The target is an anti-sigma factor antagonist from Alphaproteobacteria.

Target sequence: MNMTEEMRGEVLVLRLAEARLDASKAPALREELIRRVEAGHDRIVLDLSATEFMDSSGLGALVSGLKRMGARGTLAIAGAQGAVARLFQLTRMDRVFALHPSTDAALAQFGV

Starting minibinder sequence: MTAEQVLELLLEIFADIYREYMRKVREGRARPSDAEYVRMKARLYASFAGISPDEFWRKAMEYMREHP

Modelled complex:
């Protein structure tokens, strides 16, 4: 899976370089998120600015990661736009995930 | 969030959707596609919660009874 990672203080920033997050990519995304959660990361920003399409399989992967983070763990979504932003809105999953216009905006919410 | 916190939030979101649909029914303006939308959301949220659609539906009805 095409992804970079960076620590910004105690926040892990994951930047996807995948244009599509559908059923073909969702299992890999789920595995990558769960691996970081199990390694102890409880503050994650996932930057989706390079992603042009996502479906319910992709959303399911995000929910799987979120459910593994425990009561205080946070998975923030950055840079969702176009069809991806619309998917969050249509599914009302913008009530589950904190959406930010950019990674910098998300980091500001963490005080970074 | 825990699995339990996620489920509770999904039930809350679904309750809003279901109540919007029931308002259309009461006003005589519900269409078959409105019912299909509700069923689709129940299946989707059930899959996110990791439970069956039947169980999600039962929990949603209980949730709405407890949160009128």

All structures and binding effects described here are predicted by computation, not measured in a laboratory.

Val6Phe/Leu9Met makes predicted binding much weaker than that of the starting design, which is the first baseline. In the binder's first helix, Val6 rests against target Leu66 and Lys67. Phenylalanine keeps Lys67 but trades Leu66 for Val63 and Val96, while Met9 meets target Val96 as leucine does. The ring may be too bulky here, though the pair does not isolate it.

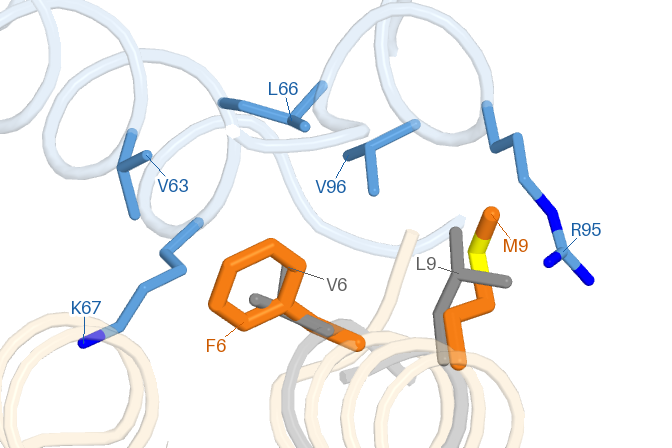
Val6Phe/Leu9Met beside target Val63, Leu66, Lys67, Arg95 and Val96, with old side chains in gray, new ones in orange and target residues in blue. Here and below, any dashes link polar atoms that lie close in one sampled model; a bond that most other predictions lack is treated as absent in the text.

With Leu11Ile/Pro32Arg, predicted affinity rises sharply, and this variant becomes the baseline. Neither position holds a steady contact with the target before or after, and the only addition is binder Ala3 settling against target Lys67. The contacts hardly explain so large a gain. Removing a proline from the second helix may help the binder's own fold.

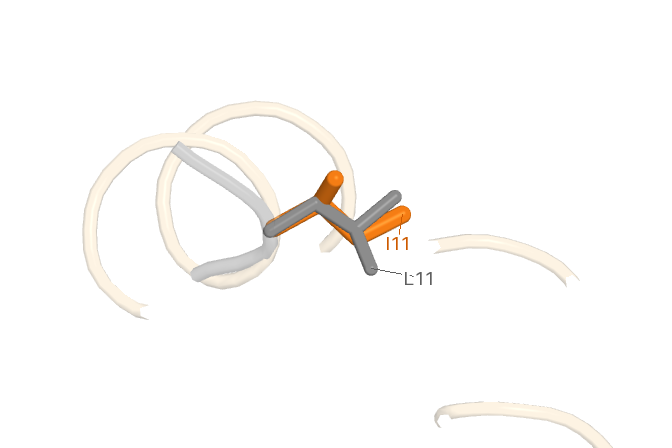
The Leu11Ile substitution, with no target residue near enough to be drawn.

Ile17Val/Lys41Met improves predicted binding, and both substitutions join the baseline. Val17 lies against target Arg92 just as isoleucine does. In the second helix, Lys41 donates a hydrogen bond to the backbone of target Leu90, whereas methionine lies along target Thr91 and Arg92. Binder Tyr37 now touches Leu90 and takes over the backbone bond, and binder Tyr45 reaches target Met93. An uncharged chain plausibly sits better beside the positive Arg92.

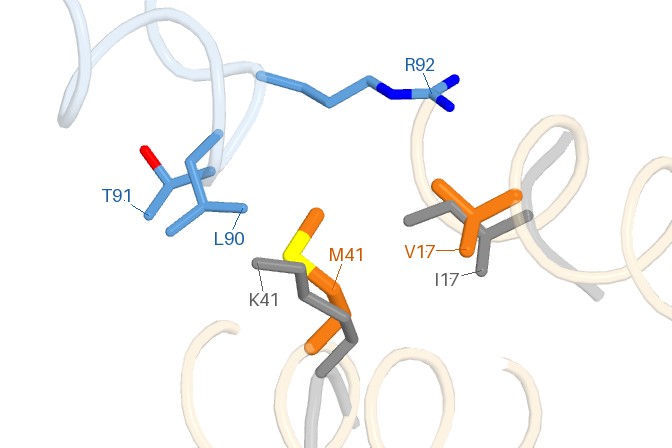
Lys41Met and Ile17Val with target Leu90, Thr91 and Arg92.

Asp16Ser/Phe48Pro is expected to hurt badly, and no reliable bound arrangement emerges. In the baseline, binder Asp16 forms a salt bridge with target Arg95, and Phe48 covers target Leu59, Gly60, Val63 and Met93. Serine lacks the charge, while proline removes the ring and can distort the second helix. Either could contribute.

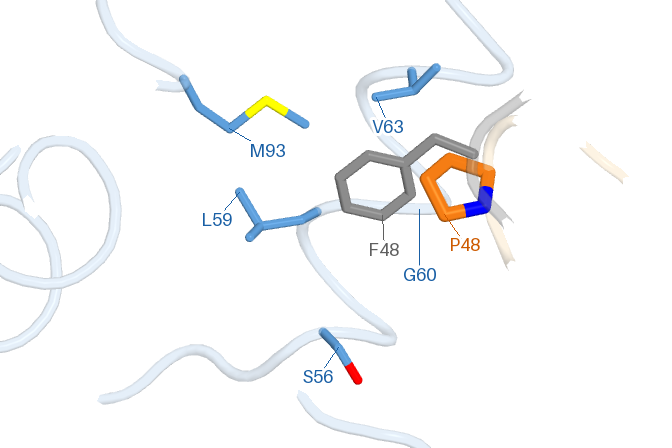
Phe48Pro with target Ser56, Leu59, Gly60, Val63 and Met93.

Val6Leu/Val17Ile leaves predicted binding essentially unchanged, so the baseline stays. Leu6 keeps target Lys67 but loses Leu66, and binder Met1, Ala3 and Gln5 also give up contacts. Ile17 still meets target Arg92. Modest aliphatic swaps appear tolerable at both positions.

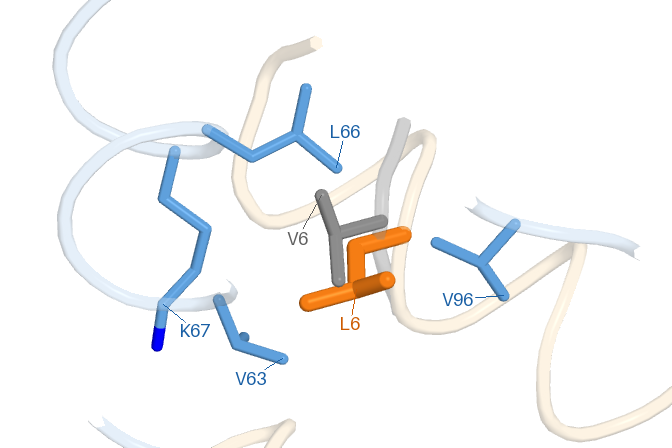
Val6Leu with target Val63, Leu66, Lys67 and Val96.

Predicted affinity falls steeply with Glu36Arg/Phe48His. Binder position 36 has no lasting target contact in either form. His48 keeps target Leu59 and Val63 and the bond from its own backbone to target Lys67, but loses Gly60 and Met93, and the binder's N-terminus loosens. A polar ring probably suits this hydrophobic patch poorly, although the charge reversal at 36 could also matter.

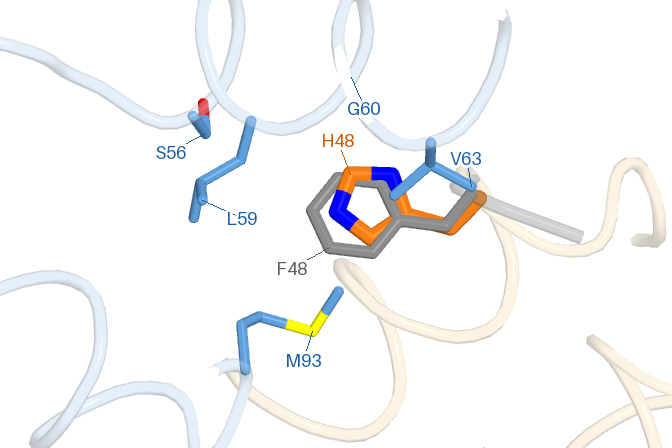
Phe48His with target Ser56, Leu59, Gly60, Val63 and Met93.

For Ile11Leu/Met41Lys, predicted binding is weaker. Binder position 11 remains out of contact. Lys41 reclaims the hydrogen bond to the backbone of target Leu90 in place of methionine's contacts with Thr91 and Arg92. Binder Tyr37 loses its hold on Leu90, and binder Tyr45 leaves target Met93. This suggests that lysine's bond is worth less than the arrangement it displaces.

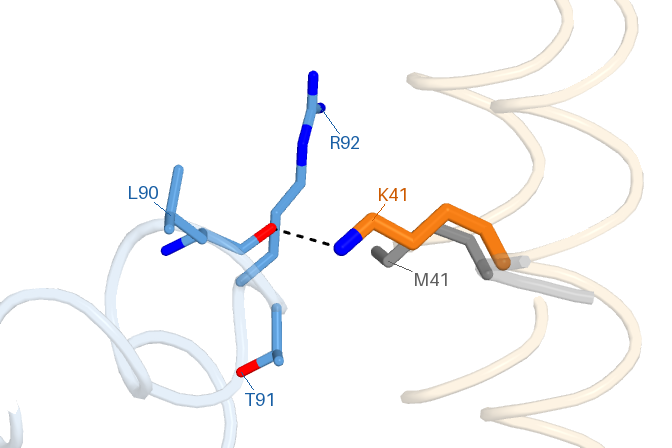
Met41Lys with target Leu90, Thr91 and Arg92.

Ile11Leu/Val17Ile has no appreciable effect on predicted affinity and is not kept. Leu11 makes no steady contact and Ile17 stays on target Arg92, though binder Met41 slips from Arg92 and binder Tyr45 from target Met93. Since both reversions are tolerated, the earlier gains most likely come from Pro32Arg and Lys41Met, and the preceding loss from restoring Lys41.

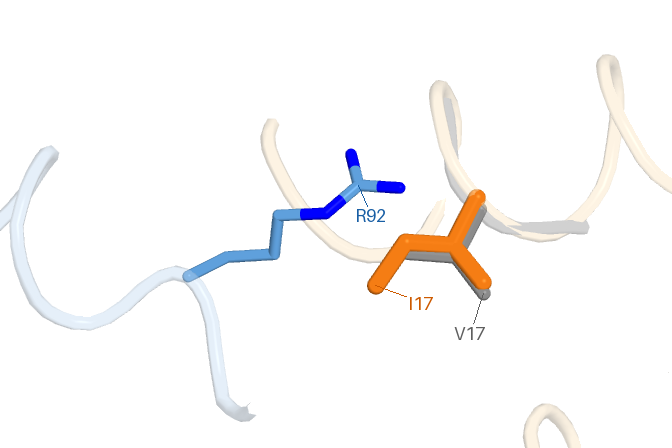
Val17Ile beside target Arg92.

Tyr37Val/Leu44Phe greatly reduces predicted binding. Valine has neither the reach nor the hydroxyl with which Tyr37 engages target Leu90, and it makes no steady contact. Phe44 touches target Ser56 instead of Thr91, and binder Tyr45 loses target Met93. Both substitutions weaken the second helix's hold around Leu90 and Thr91, so their shares cannot be separated.

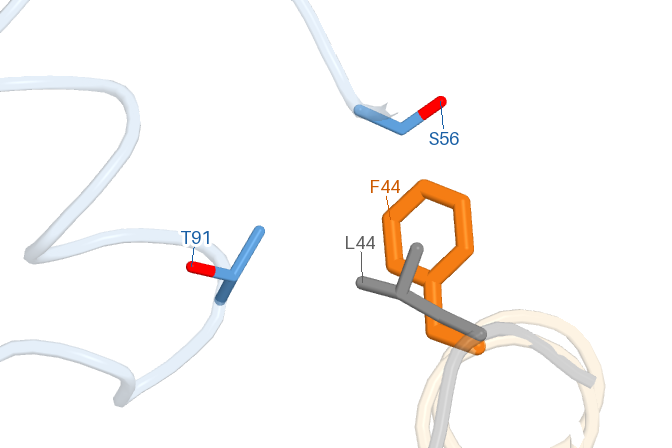
Leu44Phe with target Ser56 and Thr91.

With Ala3Glu/Leu9Met, predicted binding is about the same, and the baseline stands. Glu3 still leans on target Lys67, but it forms no salt bridge and loses Ala3's backbone hydrogen bond to that residue. Met9 keeps target Val96. Its tolerance here points to Phe6 as the likelier problem in Val6Phe/Leu9Met.

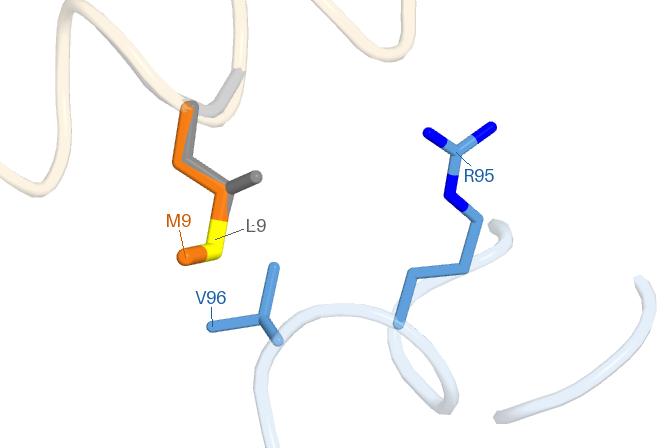
Leu9Met with target Arg95 and Val96.

Predicted affinity is far lower for Leu10Arg/Val17Pro, and the model cannot place the binder with confidence. In the baseline, Leu10 sits against target Met93 and Val17 against target Arg92. Arginine would bring a charge into a hydrophobic contact, and proline would interrupt the first helix's backbone hydrogen bonds. Either is a plausible cause.

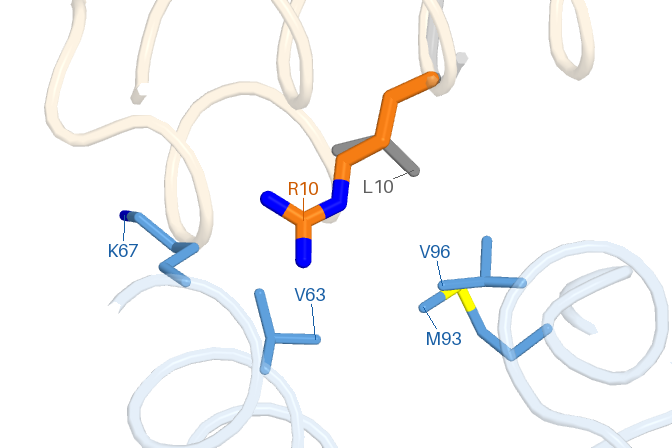
Leu10Arg, with the variant laid onto the baseline's pose, beside target Val63, Lys67, Met93 and Val96.

Met1Phe/Phe48Val makes predicted binding much weaker. Phe1 keeps target Leu66 and the backbone bond to Gly70 but loses the one to Gly73, and binder Thr2, Ala3 and Gln5 shed contacts. Val48 retains its backbone bond to target Lys67, yet its side chain reaches only Val63. Valine is probably too short to fill this patch, though the N-terminal changes may add to the loss.

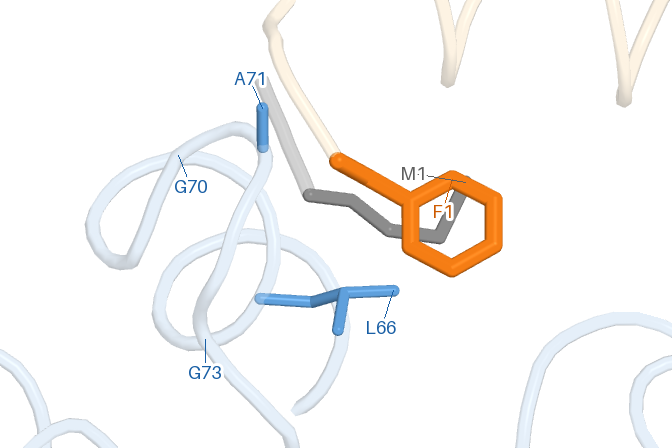
Met1Phe with target Leu66, Gly70, Ala71 and Gly73.

Thr2Val/Tyr37Leu is expected to hurt considerably, and the binder shifts on the target. Val2 loses threonine's contacts with target Gly70 and Ala71, and binder Met1 lets go as well. Leu37 touches target Leu90 and Thr91 but cannot make tyrosine's hydrogen bond. New contacts from binder Met40, Leu44 and Ser47 to target Ser56, Leu59 and Lys67, respectively, apparently do not compensate.

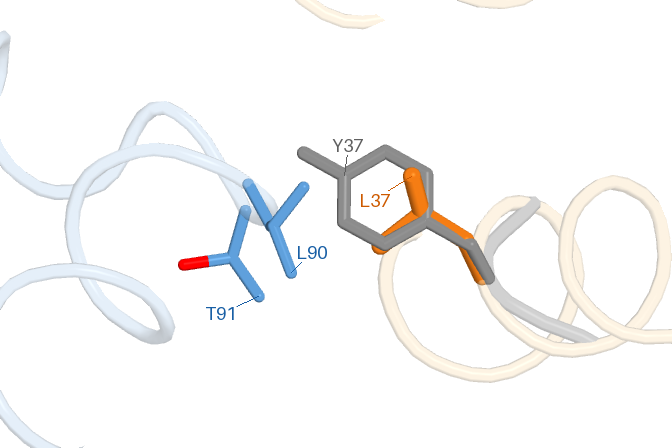
Tyr37Leu with target Leu90 and Thr91, the old binder laid onto the new pose.

Ile13Val/Tyr45Met lowers predicted affinity. Val13 still meets target Arg92 and Arg95, with a smaller side chain. Met45 keeps target Met93 but lacks the hydroxyl that bonds Tyr45 to the backbone of target Thr91. That missing bond is the most visible explanation, although thinner packing at 13 may contribute.

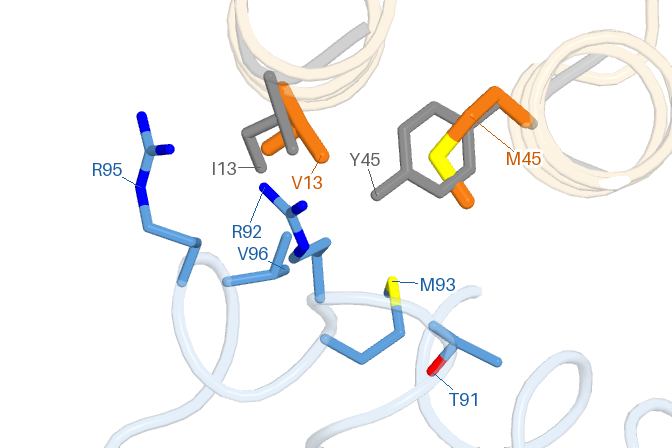
Ile13Val/Tyr45Met with target Thr91, Arg92, Met93, Arg95 and Val96.

Predicted binding holds roughly level with Arg32Glu/Phe48Leu, which is not carried forward. Leu48 loses target Gly60 but keeps Leu59, Val63, Met93 and the backbone bond to Lys67, while binder Leu10 and Tyr45 lose Met93. An aromatic ring thus seems dispensable at 48. Binder position 32 stays out of contact, and its tolerance of the opposite charge suggests that the earlier benefit lies in removing proline.

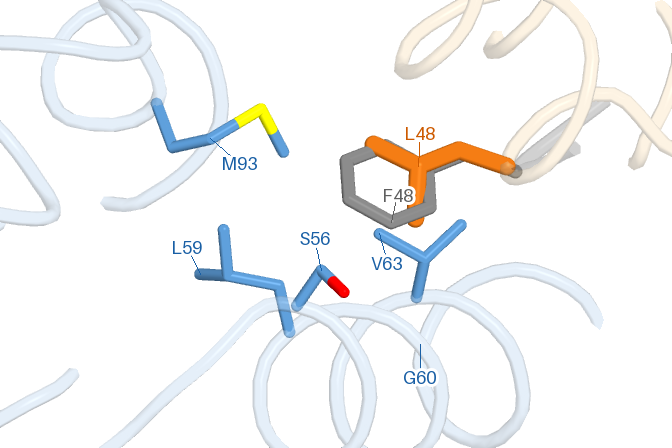
Phe48Leu with target Ser56, Leu59, Gly60, Val63 and Met93.

With Leu9Tyr/Phe48Met, predicted binding is reduced. Tyr9 remains on target Val96, and Met48 has the same target partners as the tolerated Leu48, so the contacts do not account for the decline. The bulkier, more polar tyrosine or the greater flexibility of methionine could be responsible.

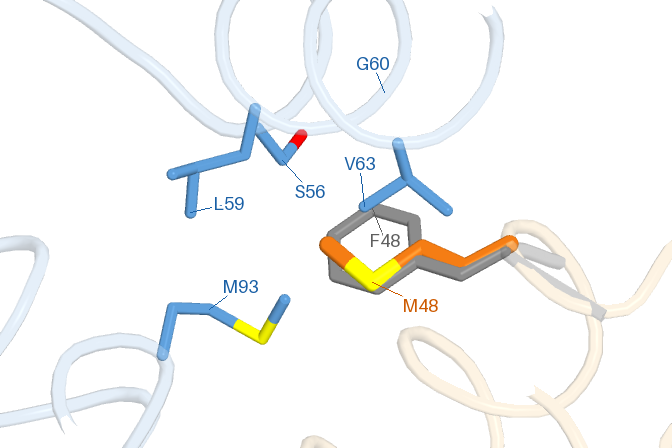
Phe48Met with target Ser56, Leu59, Gly60, Val63 and Met93.

Predicted affinity drops markedly with Tyr37Ile/Leu44Ala. Ile37 only grazes target Leu90 and has no hydroxyl for its backbone, while Ala44 falls short of target Thr91. The binder's N-terminus also loses contacts. Every aliphatic replacement of Tyr37 accompanies a large predicted loss, which suggests the tyrosine matters, though each comes with another substitution.

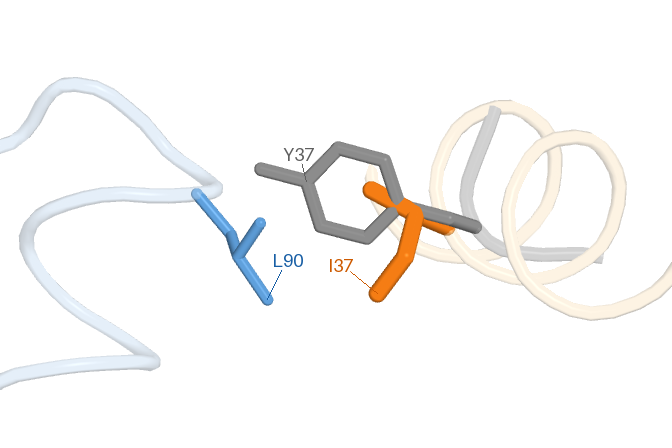
Tyr37Ile beside target Leu90, the old binder laid onto the new pose.

The best design is the baseline carrying Leu11Ile/Ile17Val/Pro32Arg/Lys41Met. Its predicted binding is far stronger than that of the starting design, and its interface is modelled with confidence.

Final sequence: MTAEQVLELLIEIFADVYREYMRKVREGRARRSDAEYVRMMARLYASFAGISPDEFWRKAMEYMREHP

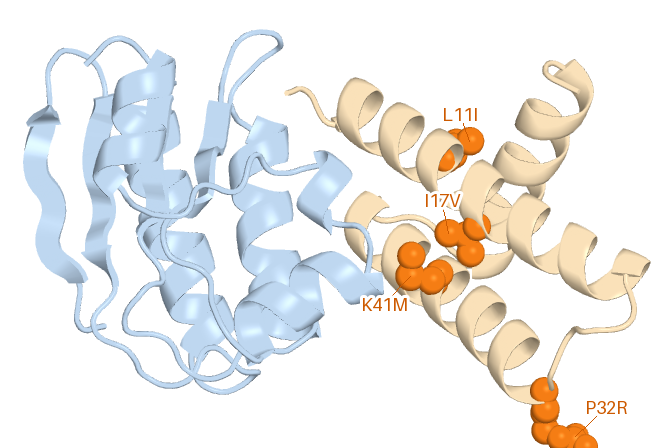
The final complex, with the target in pale blue, the binder in pale orange and the side chains that differ from the start as orange spheres.

The predictions favor a binder that covers the target's hydrophobic surface and offers hydrogen bonds to the backbone of target Leu90 and Thr91. In the binder's second helix, Tyr37 and Tyr45 supply those bonds, with the uncharged Met41 against target Thr91 and Arg92 and Leu44 against Thr91. Binder position 48 appears to need a substantial hydrophobic side chain, phenylalanine or leucine, for the patch formed by target Leu59, Val63 and Met93.

In the first helix, the favored pattern is valine or leucine at 6 beside target Lys67, leucine or methionine at 9 on target Val96, and Leu10 on target Met93. Binder Ile13 and either valine or isoleucine at 17 lie against the target's arginines. Binder Asp16 and Glu20 pair with target Arg95 and Arg92, respectively, though neither bridge is tested alone. At the N-terminus, Met1 and Thr2 hold the target loop around Gly70.

The predictions argue against proline in either helix, even away from the interface, and against lysine at binder position 41. With less certainty, because substitutions come in pairs, they also disfavor aromatic bulk at 6, 9 or 44, a charge at 10, a short or polar side chain at 48, and the loss of Tyr37 or Tyr45.